Interviewer: The target is a bacterial DUF5615 domain-containing protein: MIKFLADENFNNQIVRGILRQNPDIDLVRVQDVNLSGFDDPTVLDWAAKQERIVLTHDVATMITFAYQRIQVGLSMPGLFEVSRRVPVGLAIEEIILIAECSLEGEWEGQVRFLPLR

The starting design is a 75-residue minibinder: NIFVPVVPYEEVKDHIDKEPGPLQFEKHEKGNNIVILAVKDDYVVFMVYPKSYNLSDDEIKKIVEKSVEEVKKSQ

The two are predicted to dock like this:
Amino acid sequence: MIKFLADENFNNQIVRGILRQNPDIDLVRVQDVNLSGFDDPTVLDWAAKQERIVLTHDVATMITFAYQRIQVGLSMPGLFEVSRRVPVGLAIEEIILIAECSLEGEWEGQVRFLPLR
Amino acid sequence: NIFVPVVPYEEVKDHIDKEPGPLQFEKHEKGNNIVILAVKDDYVVFMVYPKSYNLSDDEIKKIVEKSVEEVKKSQ
């Protein structure tokens, strides 16, 4: 099953909802792993070494640094940007579906905007 | 060199507050880097460069416009 890292400002209601509906999903938050206040490149590097897909609401800066990793040939297991306008229930359902249905490595080098359609 | 990914506006329209059309951009200072989110025509541009490059707004706009034109030519 693929693993996630939620960015520090990622909506905690989404995180709690995911883990309530499927407690087997491996999702940790930046604050849970002592990365609070670290810059985006450091967070992305840690996520890559842990083989974790990043969940974020930050369309401007986190995404740009993710693209930079890809461009220079560094590992980037995946990044999903979730609009703050997406209802919490829909975001929970979609992330759970992705976690349950994705192959390992399927999202390598991809920046995707949720919902996927 | 300056890395400048370009993505169709339609892919990100629900995630940004900017409209397609004349060039607009926002600038973010992150540590020793400048991060630019720009929209020009129906494209979105993500750009990051070292703050030490000290690019003016006019230089930023030229880079964005050139990058969008490169994508249009490759279509």

How does it sit?

Designer: The structures and binding effects here are all computed predictions, not measurements. Binder strand residues F3, P5, H28, K30, V35, L37, F46 and V48 cover a mostly helical stretch of the target, from V59 to Q71. A binder loop carrying V12, D14, H15 and I16 reaches the target's V59, E81 to S83, F113 and L114.

Interviewer: With V7->F, K13->E and L37->P, does the binder attach better?

Designer: No, it is predicted to attach far less well, with no reliable placement. V7 and K13 only graze the target, while L37 rests on its A60. Proline may disrupt the third strand, but the mutations can't be judged separately.

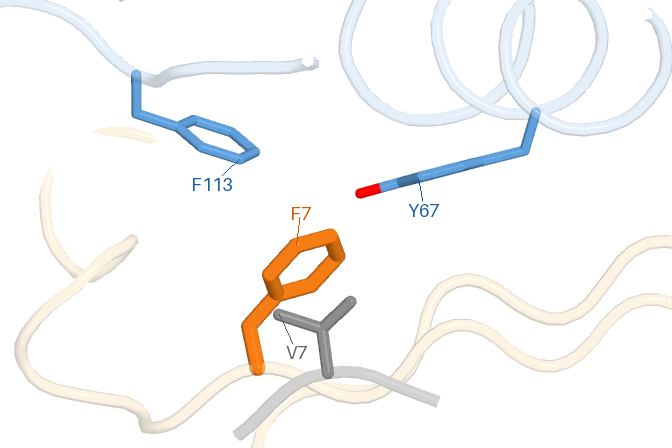
V7->F near target Y67 and F113, with the old side chain gray, the new one orange and target residues blue. Here and below, any dashes link polar atoms that lie close in one sampled model; only those that persist from model to model count as bonds in the text.

Interviewer: Would S52->K be a gain or a loss?

Designer: Neither, in the prediction. This loop position makes no lasting target contact as serine or lysine, so we keep the starting design.

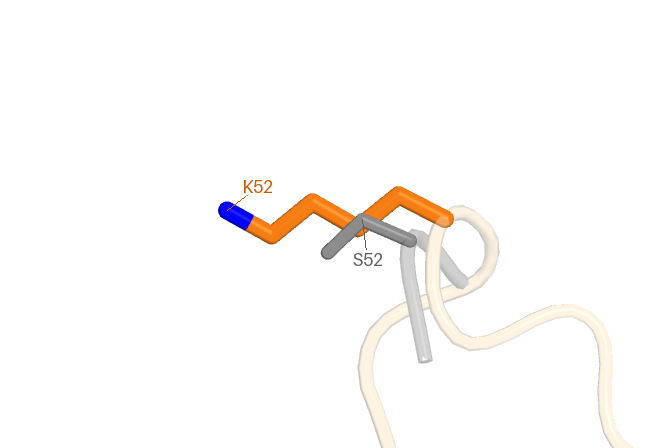
S52->K, with no target residue close enough to draw.

Interviewer: If H15->V and K30->H are made, does binding suffer?

Designer: Yes, predicted binding suffers. Valine touches target V59 and F113 but cannot make histidine's hydrogen bonds to E81 and the L114 backbone. That may outweigh the new bond from H30, on the second strand, to the target's D40 backbone.

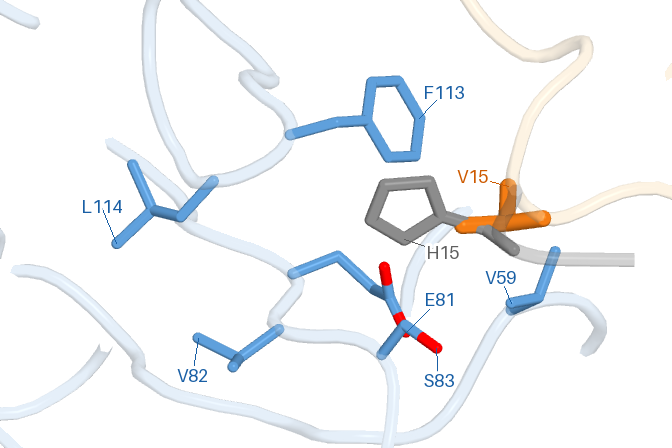
H15->V with target V59, E81, V82, S83, F113 and L114.

Interviewer: Does V48->Q, on the fourth strand, improve attachment?

Designer: No, modelled attachment weakens. Valine lies against target T64, F65 and Q68. Glutamine hydrogen-bonds to Q68 but leaves F65, suggesting that nonpolar contact matters more here.

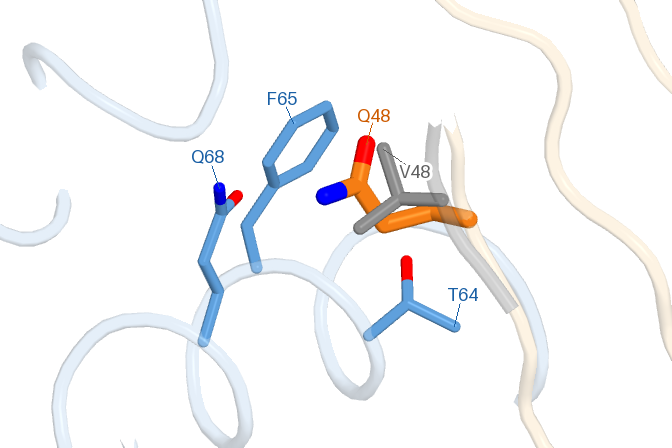
V48->Q with target T64, F65 and Q68.

Interviewer: Are F3->L and F46->A a gain or a loss?

Designer: A large predicted loss, with no dependable binding position. Both rings meet target Y67, with F3 also reaching Q68 and Q71, and F46 reaching V59, I63 and T64. Shrinking both probably removes too much hydrophobic surface.

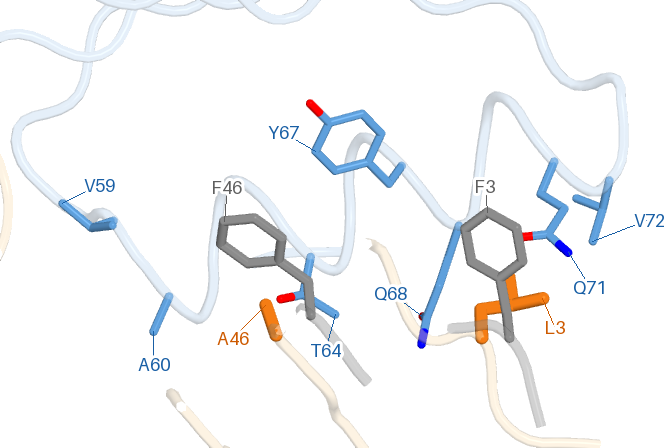
F3->L and F46->A with target V59, A60, T64, Y67, Q68, Q71 and V72.

Interviewer: Would binding suffer with P5->A and F46->M?

Designer: No, it is expected to hold steady. Alanine still touches target Y67, and methionine loses V59 but keeps I63, T64 and Y67, apparently standing in for the ring. We don't adopt the pair.

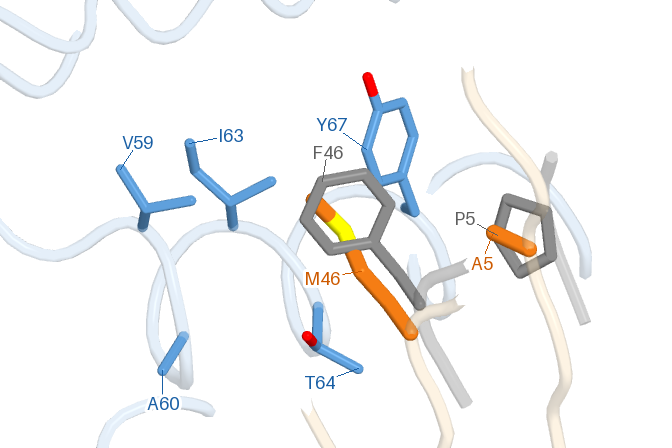
F46->M and P5->A with target V59, A60, I63, T64 and Y67.

Interviewer: After H15->R and V35->F, does it attach better?

Designer: No, less well, by prediction. Arginine forms a salt bridge with target E81, and F35 keeps valine's partners, T61, T64 and F65. But binder D14, I16 and H28 lose contacts, so the extra bulk may unsettle the fit.

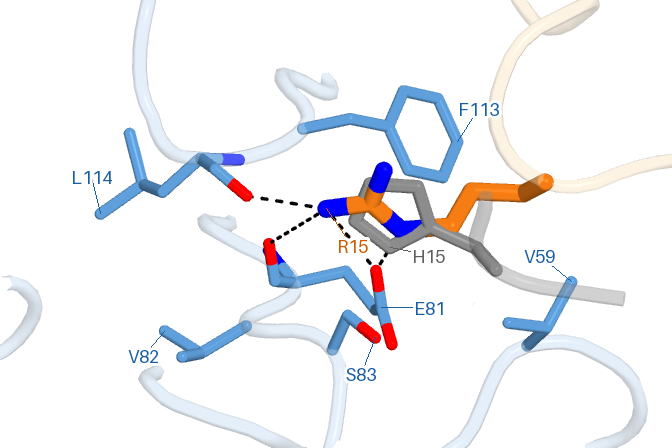
H15->R with target V59, E81, V82, S83, F113 and L114.

Interviewer: Is V12->L, in the loop, a gain or a loss?

Designer: A predicted gain, and this variant becomes the working design. Both side chains touch target F113, but the longer leucine plausibly covers that ring better.

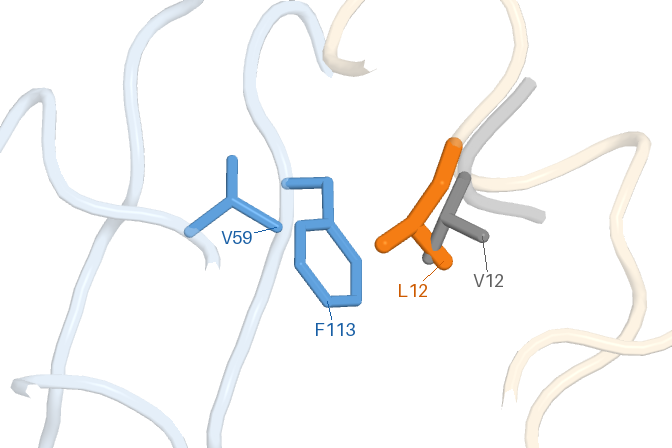
V12->L with target V59 and F113.

Interviewer: Do V4->I and V48->L hurt binding?

Designer: No, computed binding improves, and both carry forward. Position 4, on the first strand, has no regular target contact either way. Leucine keeps target T64, F65 and Q68 and may fill that space better, though its share isn't isolated.

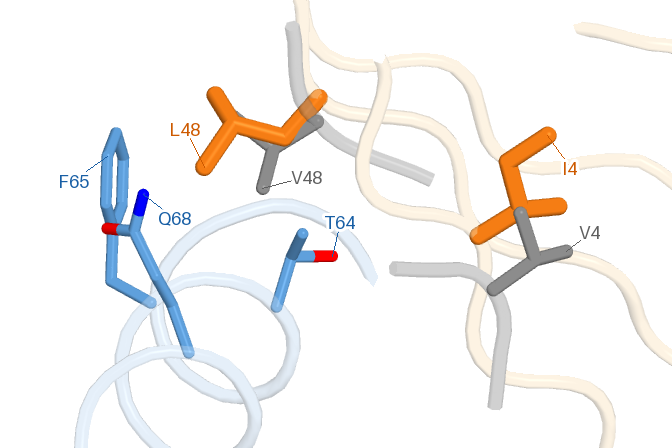
V48->L and V4->I with target T64, F65 and Q68.

Interviewer: Does H15->Y make it attach better?

Designer: No, predicted attachment is far weaker, and the binder has no clear placement. Tyrosine probably cannot fit where histidine sits while reproducing its hydrogen bonds to target E81 and L114.

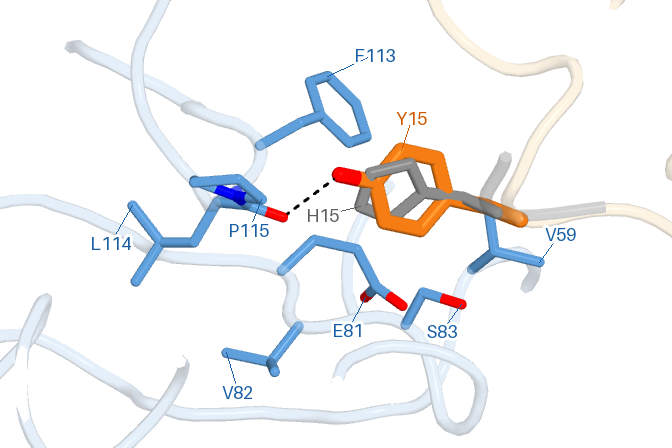
H15->Y with target V59, E81, V82, S83, F113, L114 and P115.

Interviewer: Would P5->Y with E11->Y be a gain or a loss?

Designer: A modelled gain, so both join the working design. Y5 keeps proline's contact with target Y67. In the loop, glutamate only brushes target F113, whereas Y11 lies against it and hydrogen-bonds to the V111 backbone. Either mutation could be responsible.

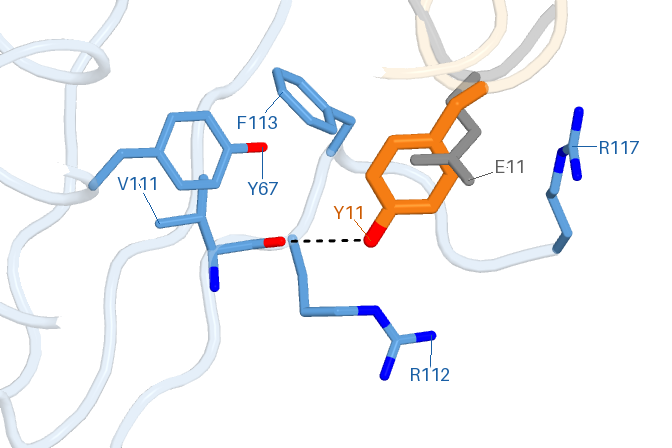
E11->Y with target Y67, V111, R112, F113 and R117.

Interviewer: With Y5->K, K18->L and H28->Y, does binding suffer?

Designer: No, it is predicted to improve, and all three stay. K5 still meets target Y67, Y28 keeps A60 and T61, and loop position 18 remains without a stable contact. Binder L12 gains target V59, while Y11 loses its hydrogen bond. These contacts don't single out a cause.

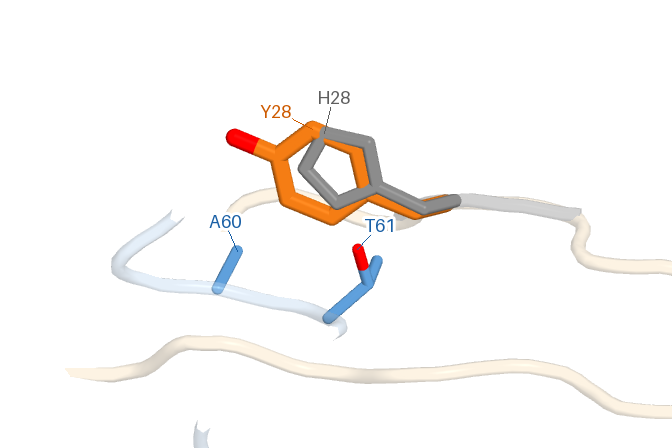
H28->Y with target A60 and T61.

Interviewer: Do Y28->W and F46->M give better attachment?

Designer: No, far poorer attachment is predicted. Both positions keep their partners, though binder L12 loses target V59. Since methionine was tolerated earlier, I suspect tryptophan's bulk beside A60 and T61, but the surrounding design has changed too.

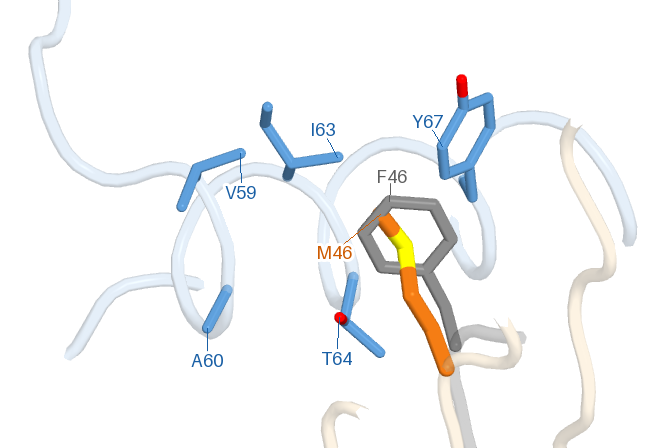
F46->M with target V59, A60, I63, T64 and Y67.

Interviewer: Gain or loss for K5->L with L12->A?

Designer: A large computed loss. L5 still touches target Y67, but A12 reaches only F113, where leucine also reaches V59. Position 5 has accepted varied side chains, so the shortening at 12 is the likelier cause.

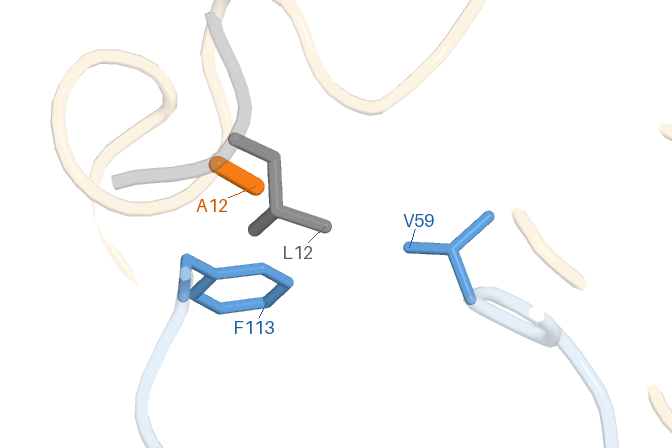
L12->A with target V59 and F113.

Interviewer: Would binding suffer from F3->W, on the first strand?

Designer: Yes, severely, according to the prediction. Tryptophan keeps target T64, Y67, Q68 and Q71 and adds a hydrogen bond to Q71. The contacts don't explain the drop, though the larger ring may fit awkwardly.

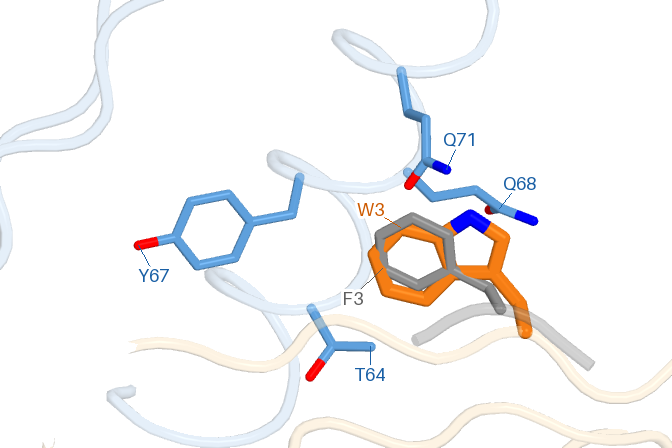
F3->W with target T64, Y67, Q68 and Q71.

Interviewer: Does it attach better after L48->Y?

Designer: No, it is expected to attach less well. Tyrosine meets the same target residues, T64, F65 and Q68, so perhaps its rigid, polar-tipped ring suits the space less than leucine does.

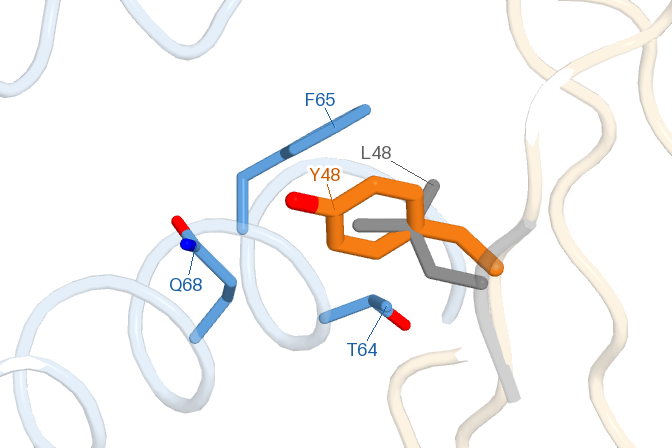
L48->Y with target T64, F65 and Q68.

Interviewer: Is K30->R a gain or a loss?

Designer: Neither is predicted. Both long, positively charged side chains lie along target T61 and F65, and lysine stays.

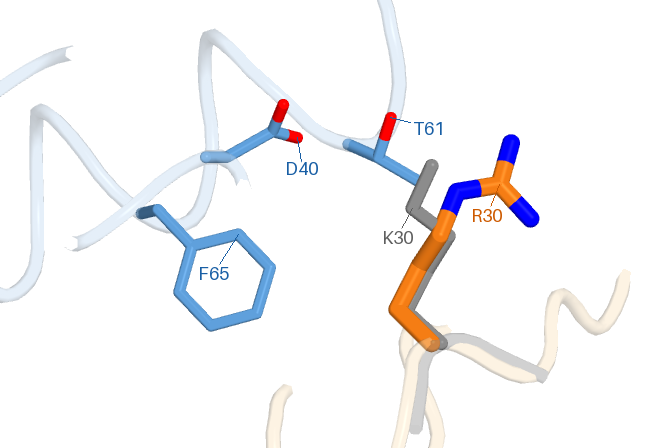
K30->R with target D40, T61 and F65.

Interviewer: If K30->V is combined with L48->Y, does binding suffer?

Designer: Yes, modelled binding suffers. Both positions keep their partners, while target V59 loses binder L12 and gains F46. Tyrosine alone already sets the design back, so valine's effect is unclear.

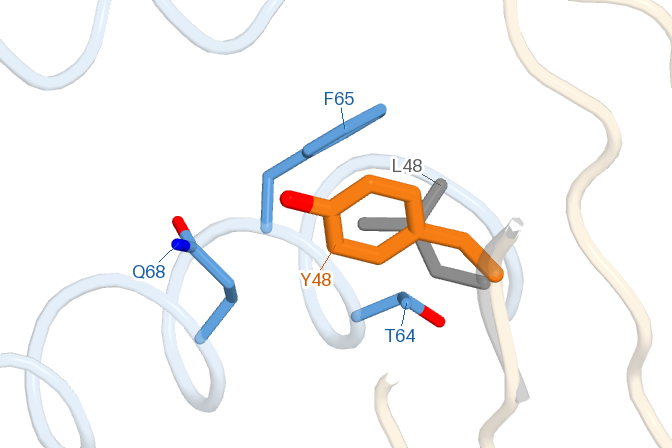
L48->Y with target T64, F65 and Q68.

Interviewer: Does Y11->E make it attach better?

Designer: No, predicted attachment is about as before. Glutamate only skims target F113, and binder L12 loses V59, yet little changes overall. Tyrosine stays, but seems dispensable in this design.

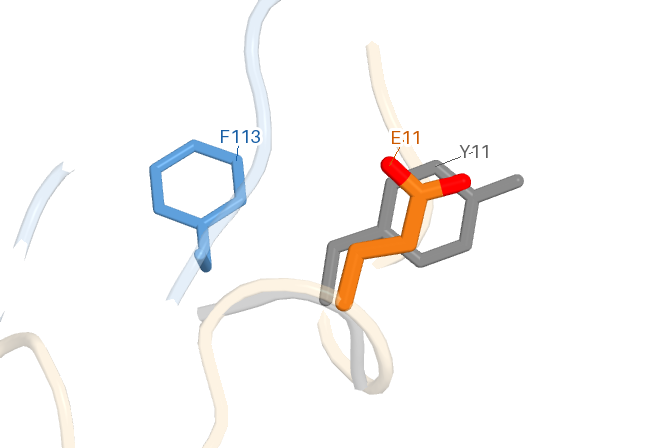
Y11->E with target F113.

Interviewer: Which design is best overall?

Designer: The working design, with V4->I, P5->K, E11->Y, V12->L, K18->L, H28->Y and V48->L. It is predicted to bind far better than the start, with a confidently modelled interface: NIFIKVVPYEYLKDHIDLEPGPLQFEKYEKGNNIVILAVKDDYVVFMLYPKSYNLSDDEIKKIVEKSVEEVKKSQ

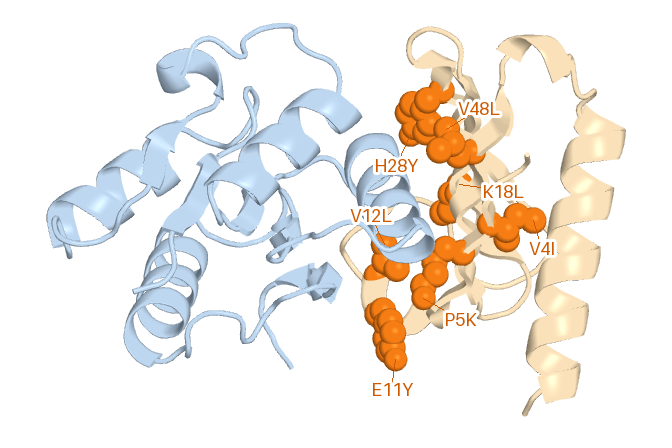
The final complex, with the target pale blue, the binder pale orange and side chains that differ from the start as orange spheres.

Interviewer: So what does this target want from a binder?

Designer: The predictions favor close-fitting hydrophobic cover on its helical face: phenylalanine at binder positions 3 and 46 around target T64 and Y67, and leucine at 48 against F65. Y28, V35, L37 and lysine or arginine at 30 complete that surface. In the loop, they favor leucine at 12 against target V59 and F113, and histidine at 15 bonding to E81 and the L114 backbone. Binder D14 and D17 add polar links to target S83 and R85. Positions 5, 11 and 52 look more forgiving.

They argue against replacing H15, or using tryptophan at 3 or glutamine or tyrosine at 48. Less certainly, because the mutations come in groups, they disfavor alanine at 12 or 46, tryptophan at 28 and proline at 37. An extra hydrogen bond or a bigger ring does not by itself improve predicted binding.